Researcher: What is the target, and where is its site?

Modeller: It is a DUF3658 domain-containing protein from Pantoea, possibly just one domain of it. The site is mostly helical, with adjoining loops.

Researcher: The target sequence is: MMNFKTSIDIDEATCQEMILKECTHEWTSVTYIVADVMTETLEKYGKMEGDLAIEERLKYLASIGLIEIDDPSQRYGRYNVRLSKAYRTK

The starting binder, a 120-residue nanobody, is: EVQLAESGGGLVEPGGSLRLSCAASGRTDGIFMMGWGRQAPGKQRELVATISLGGRIWYVDSVKGRFTISRDNAKNTVYLQMNSLKPEDTAVYYCNAYYLLGGGPADESWGQGTQVTVSS

Predicted complex (target, then binder):
């Protein structure tokens, strides 16, 4: 049976760029963003990045003010995200 | 905890078409990606196509332009439309789902498979 890897080694800045590319100024479920980034890593590297690794980078982006989380007390899969108003339009 | 049921396989002539279906059941509310893999005789299983919750699609190069993955409105069923079939597409086709059960890493389920045979 073939196992899909749950993570690959992509650099943090590349993952962060993918996350920012998928986010908009509209509230969107975190799992929507994570799934799209996983698909993009499959496209670019032939393997999917792990979902928790992507969430960690997303929370980092929130910690430095580039992304907003509507309820930071919610566990993974239960919150929405958007680009902060300070983030320049792509 | 997610069960997958494939259907639509069969015997077809080269150049023909088949449409595979996969219905997910069980704890489906956490599914965020579904797709198809295949395993040909003597080869390892390969991922063929994926579709994310947001609709982002990926195909392996060998099927681009010939296969189309889609999802119905309920988002618990995916399809693989296979056109211009070739003998090298002969394989058991497996549905898979990637899903989140809680605060841990995502889990993965695979179906039992449906045989596709392309032969003249």
């Amino acid at each position: 049976m073939m196992n899909f890897k749950t993570s690959i080694d992509i650099d943090e800045a590349t993952c962060q760029e993918m996350i920012l590319k998928e986010c908009t100024h509209e509230w969107t479920s975190v799992t929507y963003i994570v799934a799209d980034v996983m698909t993009e890593t499959l496209e670019k590297y032939g393997k999917m990045e792990g979902d928790l690794a992507i969430e960690e980078r997303l929370k980092y982006l929130a910690s430095i003010g580039l992304i907003e989380i509507d309820d930071p007390s919610q566990r993974y899969g239960r919150y929405n995200v958007r680009l902060s108003k300070a983030y320049r339009t792509k | 905890e997610v069960q997958l049921a494939e259907s639509g396989g069969g015997l077809v002539e080269p150049g023909g078409s088949l449409r595979l279906s996969c219905a997910a059941s069980g704890r489906t509310d956490g599914i965020f990606m579904m797709g198809w893999g295949r395993q040909a005789p003597g080869k390892q299983r390969e991922l063929v196509a994926t579709i994310s919750l947001g609709g982002r699609i990926w195909y392996v190069d060998s099927v681009k332009g010939r296969f189309t993955i889609s999802r119905d409105n309920a988002k618990n069923t995916v399809y693989l439309q296979m056109n211009s079939l070739k003998p090298e597409d002969t394989a058991v086709y497996y549905c898979n789902a990637y899903y989140l059960l809680g605060g841990g890493p995502a889990d993965e389920s695979w179906g039992q498979g449906t045989q596709v045979t392309v032969s003249s």

How should I read the results?

Modeller: Structures and changes in binding alike are predictions, not measurements. Numbering runs sequentially along each chain, not by an antibody scheme. Each design is compared with the template, the best design so far.

Researcher: Take S52V+R56Y, in CDR2. Ser52 touches the target's Ala35 and hydrogen-bonds to Asp36. Arg56 forms salt bridges with the target's Glu22 and Glu43 and lies against Asp36, Thr39 and Glu40, near the like-charged Lys21. Does the pair weaken or strengthen predicted binding?

Modeller: It weakens it, and the template stays. No reliable pose emerges. Removing a hydroxyl and a positive charge probably suits this acidic patch poorly, though neither edit can be blamed alone.

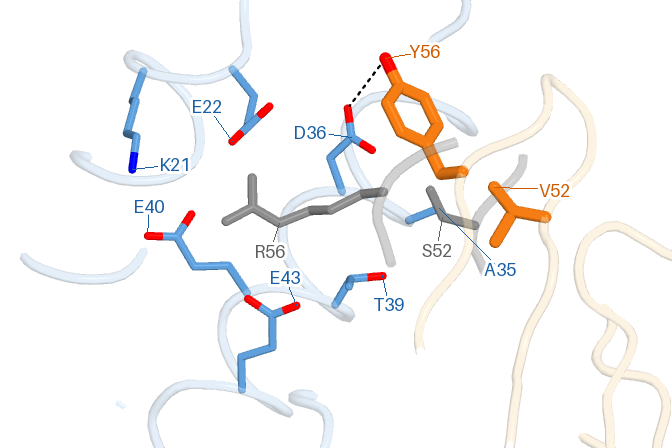
S52V+R56Y near target Glu22, Asp36 and Glu43, with old side chains gray, new ones orange and target residues blue. The close-ups each come from a single predicted structure, whose polar contacts are dashed; some don't hold up in repeat predictions, and the text doesn't count them.

Researcher: Ile57, in CDR2, only grazes the target's Thr39 and Glu43. Would I57F be a gain or a loss?

Modeller: Neither, as predicted, so it is not kept. Phenylalanine brushes the same residues, apparently finding little use for its ring.

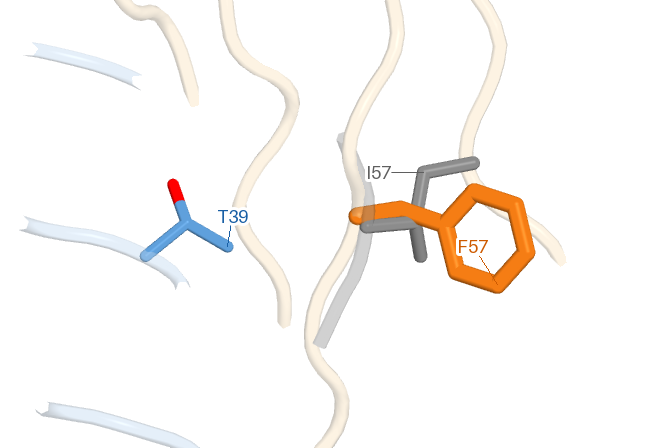
I57F beside target Thr39.

Researcher: Asn96, at the base of CDR3, has no lasting contact with the target. Could N96H cost the binder some grip?

Modeller: No, the modelled grip stays as before, and so does the template. Histidine makes no lasting contact either.

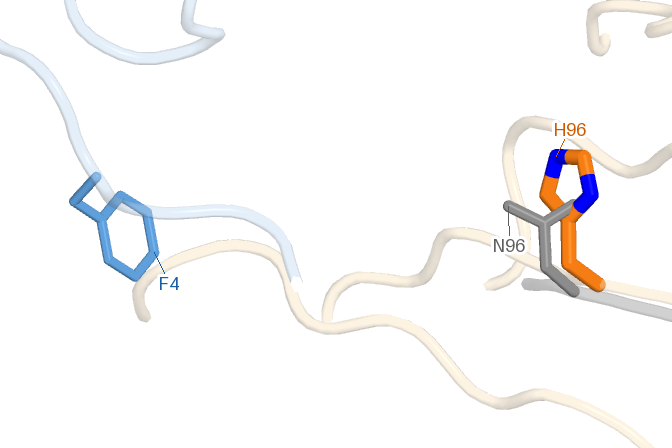
N96H with target Phe4.

Researcher: Pro105, in CDR3, rests on the target's Leu52. Will P105V let the binder engage more strongly?

Modeller: No, about as strongly in the prediction, so proline stays. Valine loses the contact, which suggests it contributes little by itself.

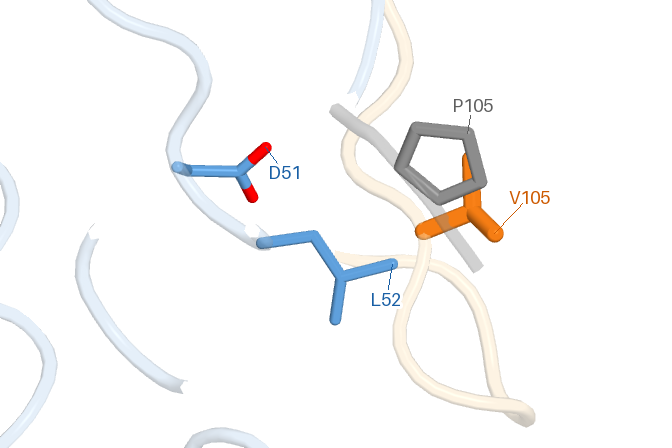
P105V near target Asp51 and Leu52.

Researcher: Phe32, in CDR1, sits against the target's Ala35 and Met38, and Trp58, in CDR2, against its Leu42 and Glu43. Does F32L+W58Y weaken or strengthen binding?

Modeller: It strengthens predicted binding and becomes the template. Leu32 meets the target's Thr31 and Ala35, while Tyr58 keeps tryptophan's partners. The binder's Leu53 gains target Thr31, and its Met33 leaves Ala35. Smaller side chains may settle better against the helix, but the credit belongs to the pair.

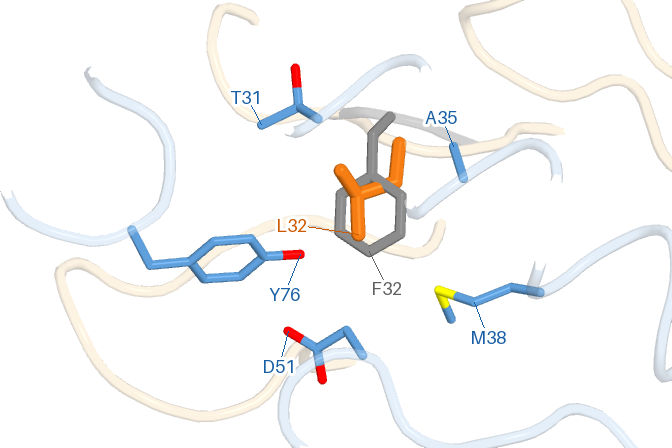
F32L near target Thr31, Ala35 and Met38.

Researcher: Arg56 bridges to the target's Glu22 and Glu43, and Tyr98, in CDR3, touches its Phe4 and Met48. Would R56N+Y98M be a gain or a loss?

Modeller: A predicted loss, so both are dropped. Met98 keeps tyrosine's partners, but Asn56 retains only the target's Asp36 and Thr39. The binder's Leu53 loses target Thr31, and its Met33 regains Ala35. The missing salt bridges are the likeliest cause, though that edit is not isolated.

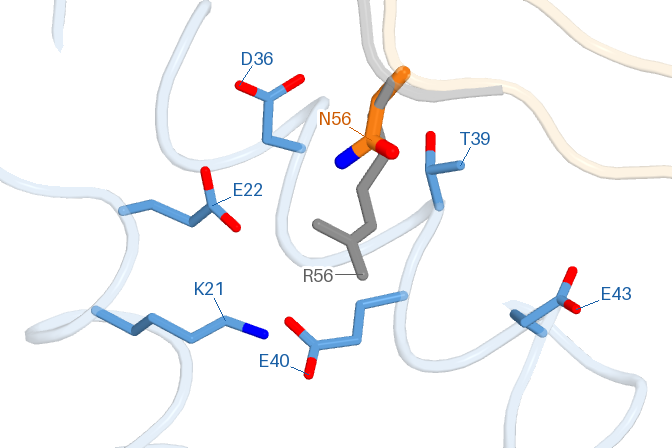
R56N among target Glu22, Asp36, Thr39 and Glu43.

Researcher: Glu108, in CDR3, lies against the target's Phe4. Could E108L loosen the grip?

Modeller: No, the computed grip is about the same, and glutamate stays. Leucine might seem a natural partner for an aromatic ring, yet it makes no stable contact. The binder's Met33 picks up target Ala35.

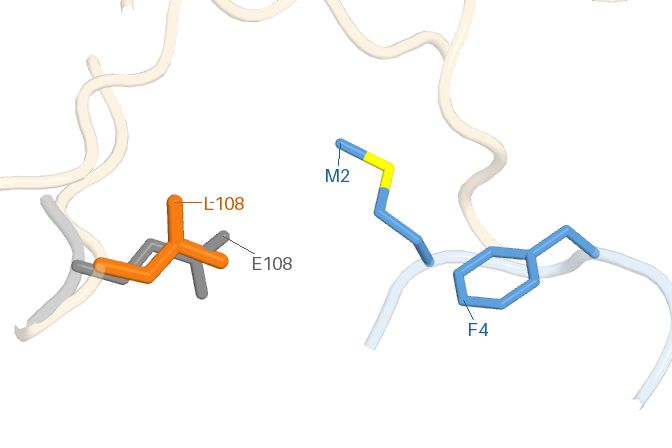
E108L near target Met2 and Phe4.

Researcher: Its neighbour Asp107 forms a salt bridge with the target's Lys5. With Glu108 still on Phe4, will D107Y+E108Y make the binder engage more strongly?

Modeller: No, far less strongly by prediction, and the template stands. Tyr107 has no firm partner, and Tyr108 just skims the target's Met48. The binder's Tyr98 loses Met48, and its Leu53 loses Thr31. Giving up the salt bridge while fitting in two rings may unsettle the wider interface.

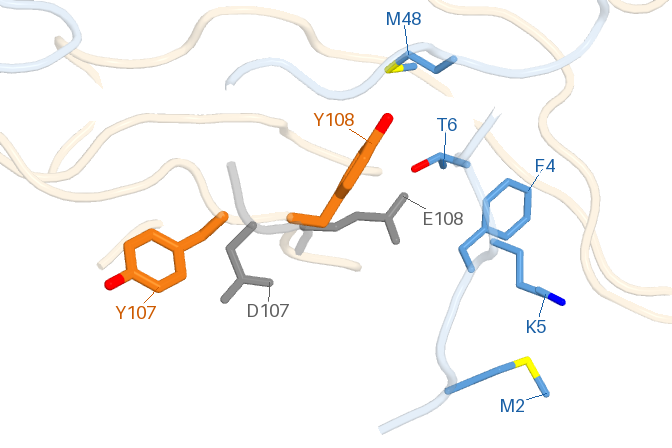
D107Y+E108Y near target Phe4, Lys5 and Met48.

Researcher: Leu53, in CDR2, nestles against the target's Thr31 and Tyr32. Does L53D weaken or strengthen binding?

Modeller: It weakens modelled binding, so leucine stays. Aspartate keeps only Tyr32. A short, charged side chain probably covers this uncharged surface less well.

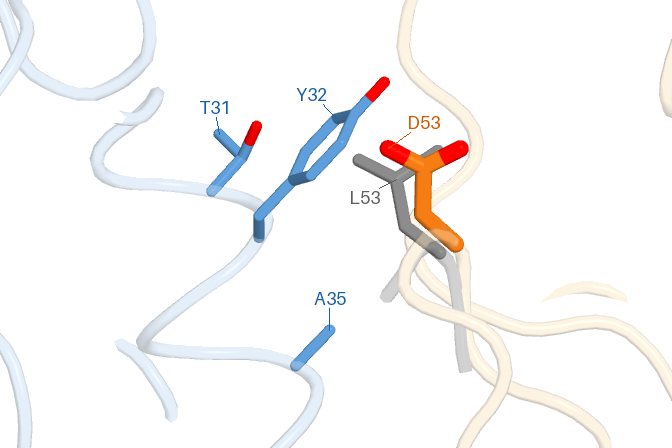
L53D near target Thr31, Tyr32 and Ala35.

Researcher: Tyr58 covers the target's Leu42 and Glu43. Would Y58N be a gain or a loss?

Modeller: A large predicted loss, and it is discarded. The binder no longer has a dependable pose. Both tryptophan and tyrosine support one, so a broad ring over Leu42 and the aliphatic part of Glu43 seems important.

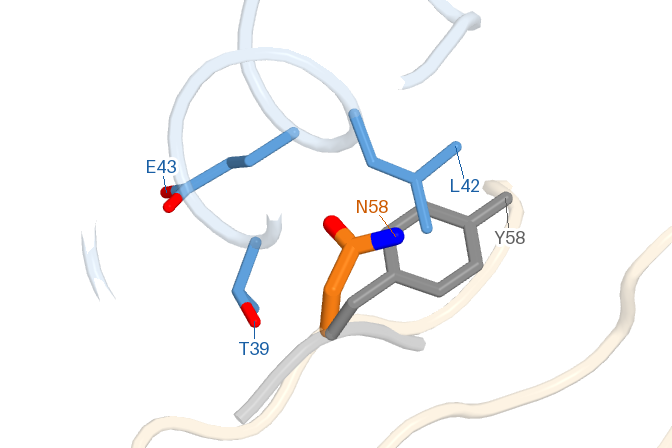
Y58N near target Leu42 and Glu43.

Researcher: Pro105 touches the target's Leu52, and Glu108 its Phe4. Could P105L+E108S cost some grip?

Modeller: Yes, the predicted grip loosens, and the template is unchanged. Neither new residue holds a contact, and the backbone hydrogen bond from binder Ala106 to target Asp51 disappears. Since P105V and E108L each shed a contact harmlessly, that bond may be the difference, or the two losses may add up.

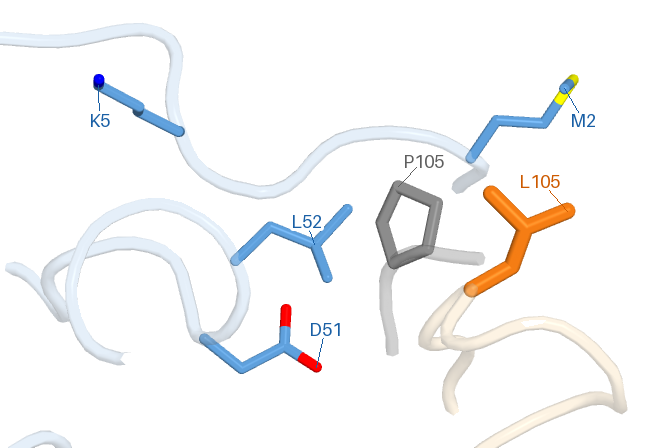
P105L near target Asp51 and Leu52.

Researcher: Back to Leu53, on the target's Thr31 and Tyr32. Will L53P let the binder engage more strongly?

Modeller: No, less strongly in the model, so it is set aside. Proline touches Tyr32 and Ala35, while binder Met33 gains target Ala35 and binder Ser52 presses against Asp36. Like aspartate, proline misses Thr31, suggesting that leucine's reach matters.

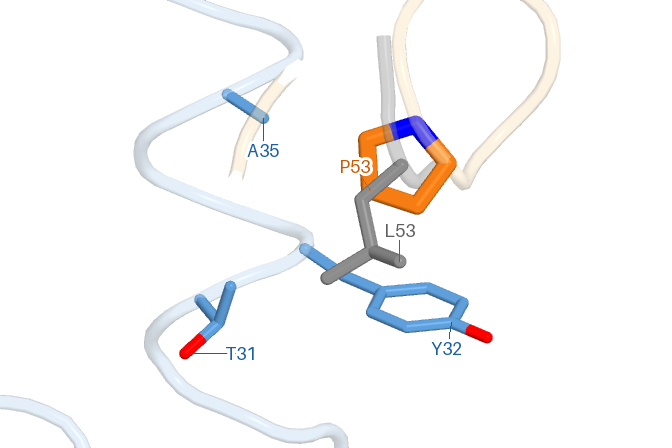
L53P near target Thr31, Tyr32 and Ala35.

Researcher: Leu32 contacts the target's Thr31 and Ala35, and Asp107 pairs with its Lys5. Does L32Y+D107S weaken or strengthen binding?

Modeller: It weakens computed binding and is not adopted. The new tyrosine meets the target's Thr31 and Tyr32, while Ser107 loses the salt bridge. Binder Leu100 moves from target Tyr76 to Thr31, and binder Leu101 and Trp110 gain target Leu52 and Phe4, respectively. Binder Leu53 and Tyr58 let go of Thr31 and Glu43. Either the bulk or the lost charge could be responsible.

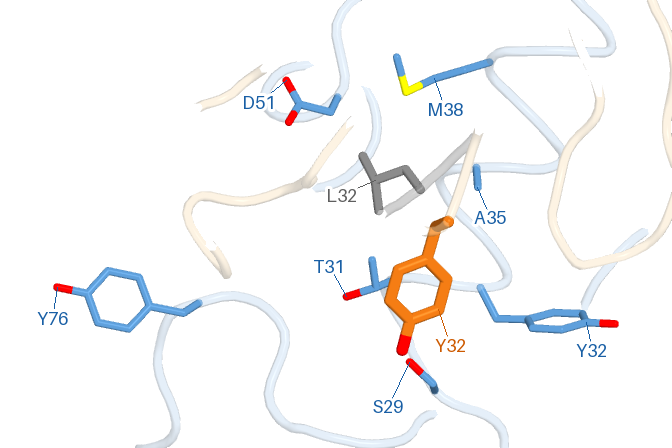
L32Y near target Thr31, Tyr32 and Ala35.

Researcher: Met33, in CDR1, reaches the target's Met38, Thr39 and Met48. Would M33I be a gain or a loss?

Modeller: A predicted gain, giving a new template. Isoleucine keeps both methionines and gives up Thr39. The contacts alone don't explain the gain, but a stiffer, branched hydrophobic side chain may fit this greasy patch better.

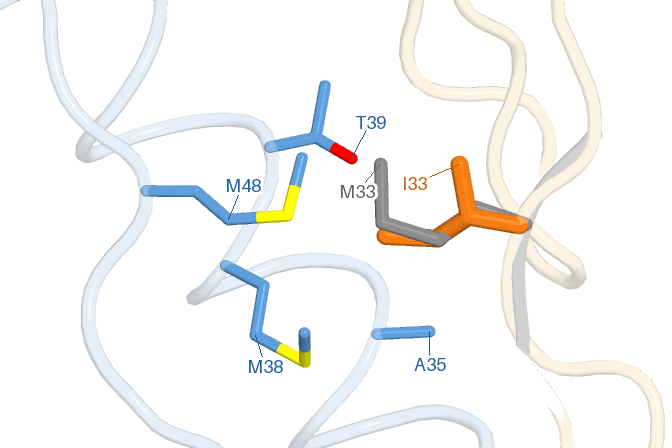
M33I among target Ala35, Met38, Thr39 and Met48.

Researcher: With Ile33 now against the target's Met38 and Met48, could I33H cost some grip?

Modeller: Yes, the modelled grip loosens greatly, so isoleucine stays. Histidine keeps both methionines, touches the target's Ala35, and hydrogen-bonds to its backbone and to Thr39. Those bonds presumably fail to repay the cost of burying a polar ring in hydrophobic surroundings.

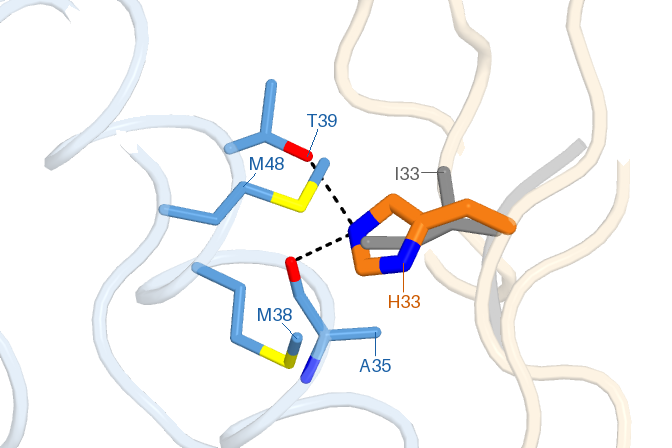
I33H among target Ala35, Met38, Thr39 and Met48.

Researcher: Gly103, in CDR3, makes no persistent contact with the target. Will G103D let the binder engage more strongly?

Modeller: Yes, more strongly by prediction, and this becomes the template. Aspartate lies against the target's Arg75 and forms a salt bridge with it. That likely adds an anchor where glycine had no side chain to offer.

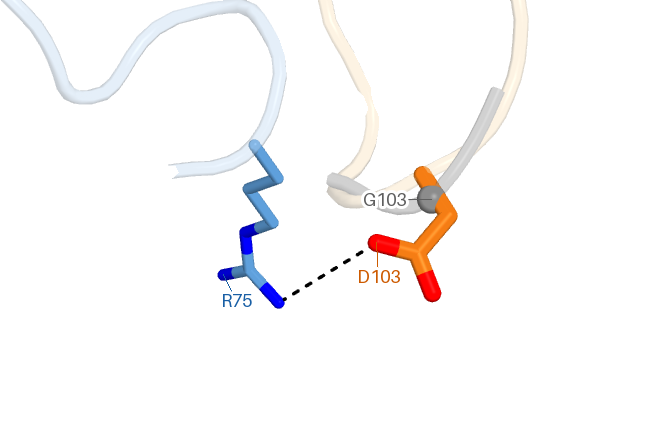
G103D beside target Arg75.

Researcher: Gly54, in CDR2, lightly brushes the target's Tyr32 and Asp36. Does G54Y weaken or strengthen binding?

Modeller: It sharply weakens predicted binding, so glycine stays. The ring does sit against the target's Tyr32, so the contacts don't account for this. The turn may need glycine's small size or backbone freedom.

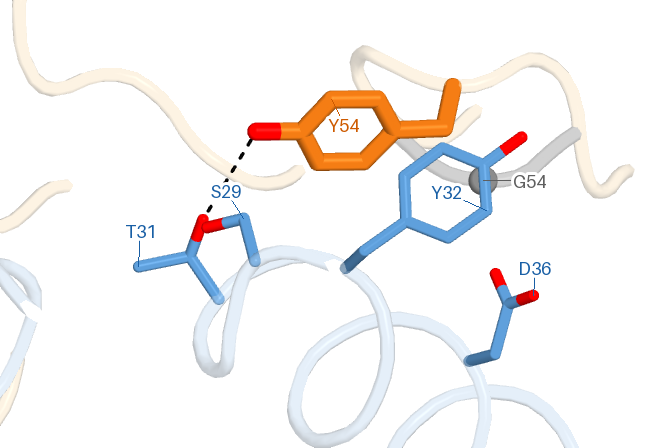
G54Y near target Tyr32 and Asp36.

Researcher: Ile57 still just grazes the target's Thr39 and Glu43. Would I57S be a gain or a loss?

Modeller: A predicted loss, and it is not kept. Serine skims only Thr39, and binder Leu32 gains target Ala35. These small shifts explain little. Since phenylalanine is tolerated, hydrophobic bulk here may support the binder's own structure.

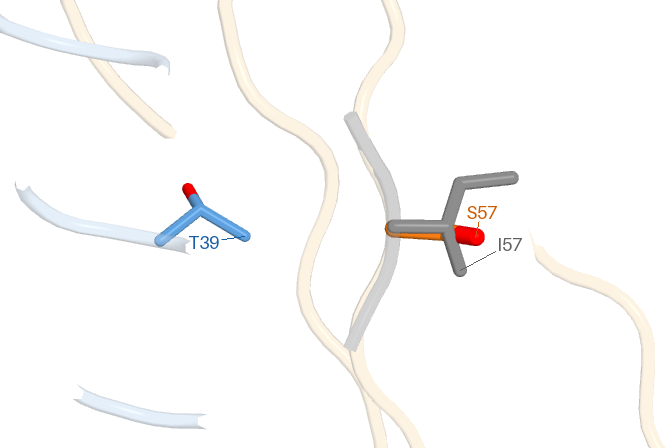
I57S beside target Thr39.

Researcher: Which design is best overall?

Modeller: The one carrying F32L+M33I+W58Y+G103D. It is predicted to bind far better than the start, with a confidently modelled interface.

Its sequence is: EVQLAESGGGLVEPGGSLRLSCAASGRTDGILIMGWGRQAPGKQRELVATISLGGRIYYVDSVKGRFTISRDNAKNTVYLQMNSLKPEDTAVYYCNAYYLLGDGPADESWGQGTQVTVSS

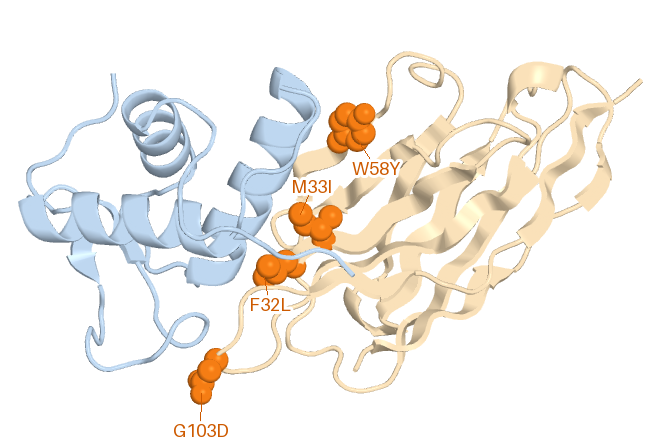
The final complex, with the target pale blue, the binder pale orange and side chains that differ from the start as orange spheres.

Researcher: What does this target want from a binder?

Modeller: The predictions favor hydrophobic packing along the helix from target Thr31 to Glu43. Binder position 33 suits isoleucine, against Ala35, Met38 and nearby Met48. Position 53 suits leucine, spanning Thr31 and Tyr32, and position 58 an aromatic ring over Leu42 and Glu43. Leucine at 32 is supported only together with Tyr58. Binder Leu47, Tyr98 and Leu100 extend the packing to target Leu42, Met48 and Tyr76, respectively.

Around that core, they favor matched polar partners: binder Asp103 with target Arg75, Arg56 with Glu22 and Glu43, Ser52 with Asp36, and the Ala106 backbone with Asp51. Keeping binder Asp107 also looks prudent. Of these, only Asp103 is supported by a single edit.

They disfavor a polar ring at binder position 33, short side chains at 53 or 58, a bulky replacement for Gly54, serine at 57, and paired tyrosines at 107 and 108. Extra contacts alone do not ensure better predicted binding; the side chain has to suit its surroundings.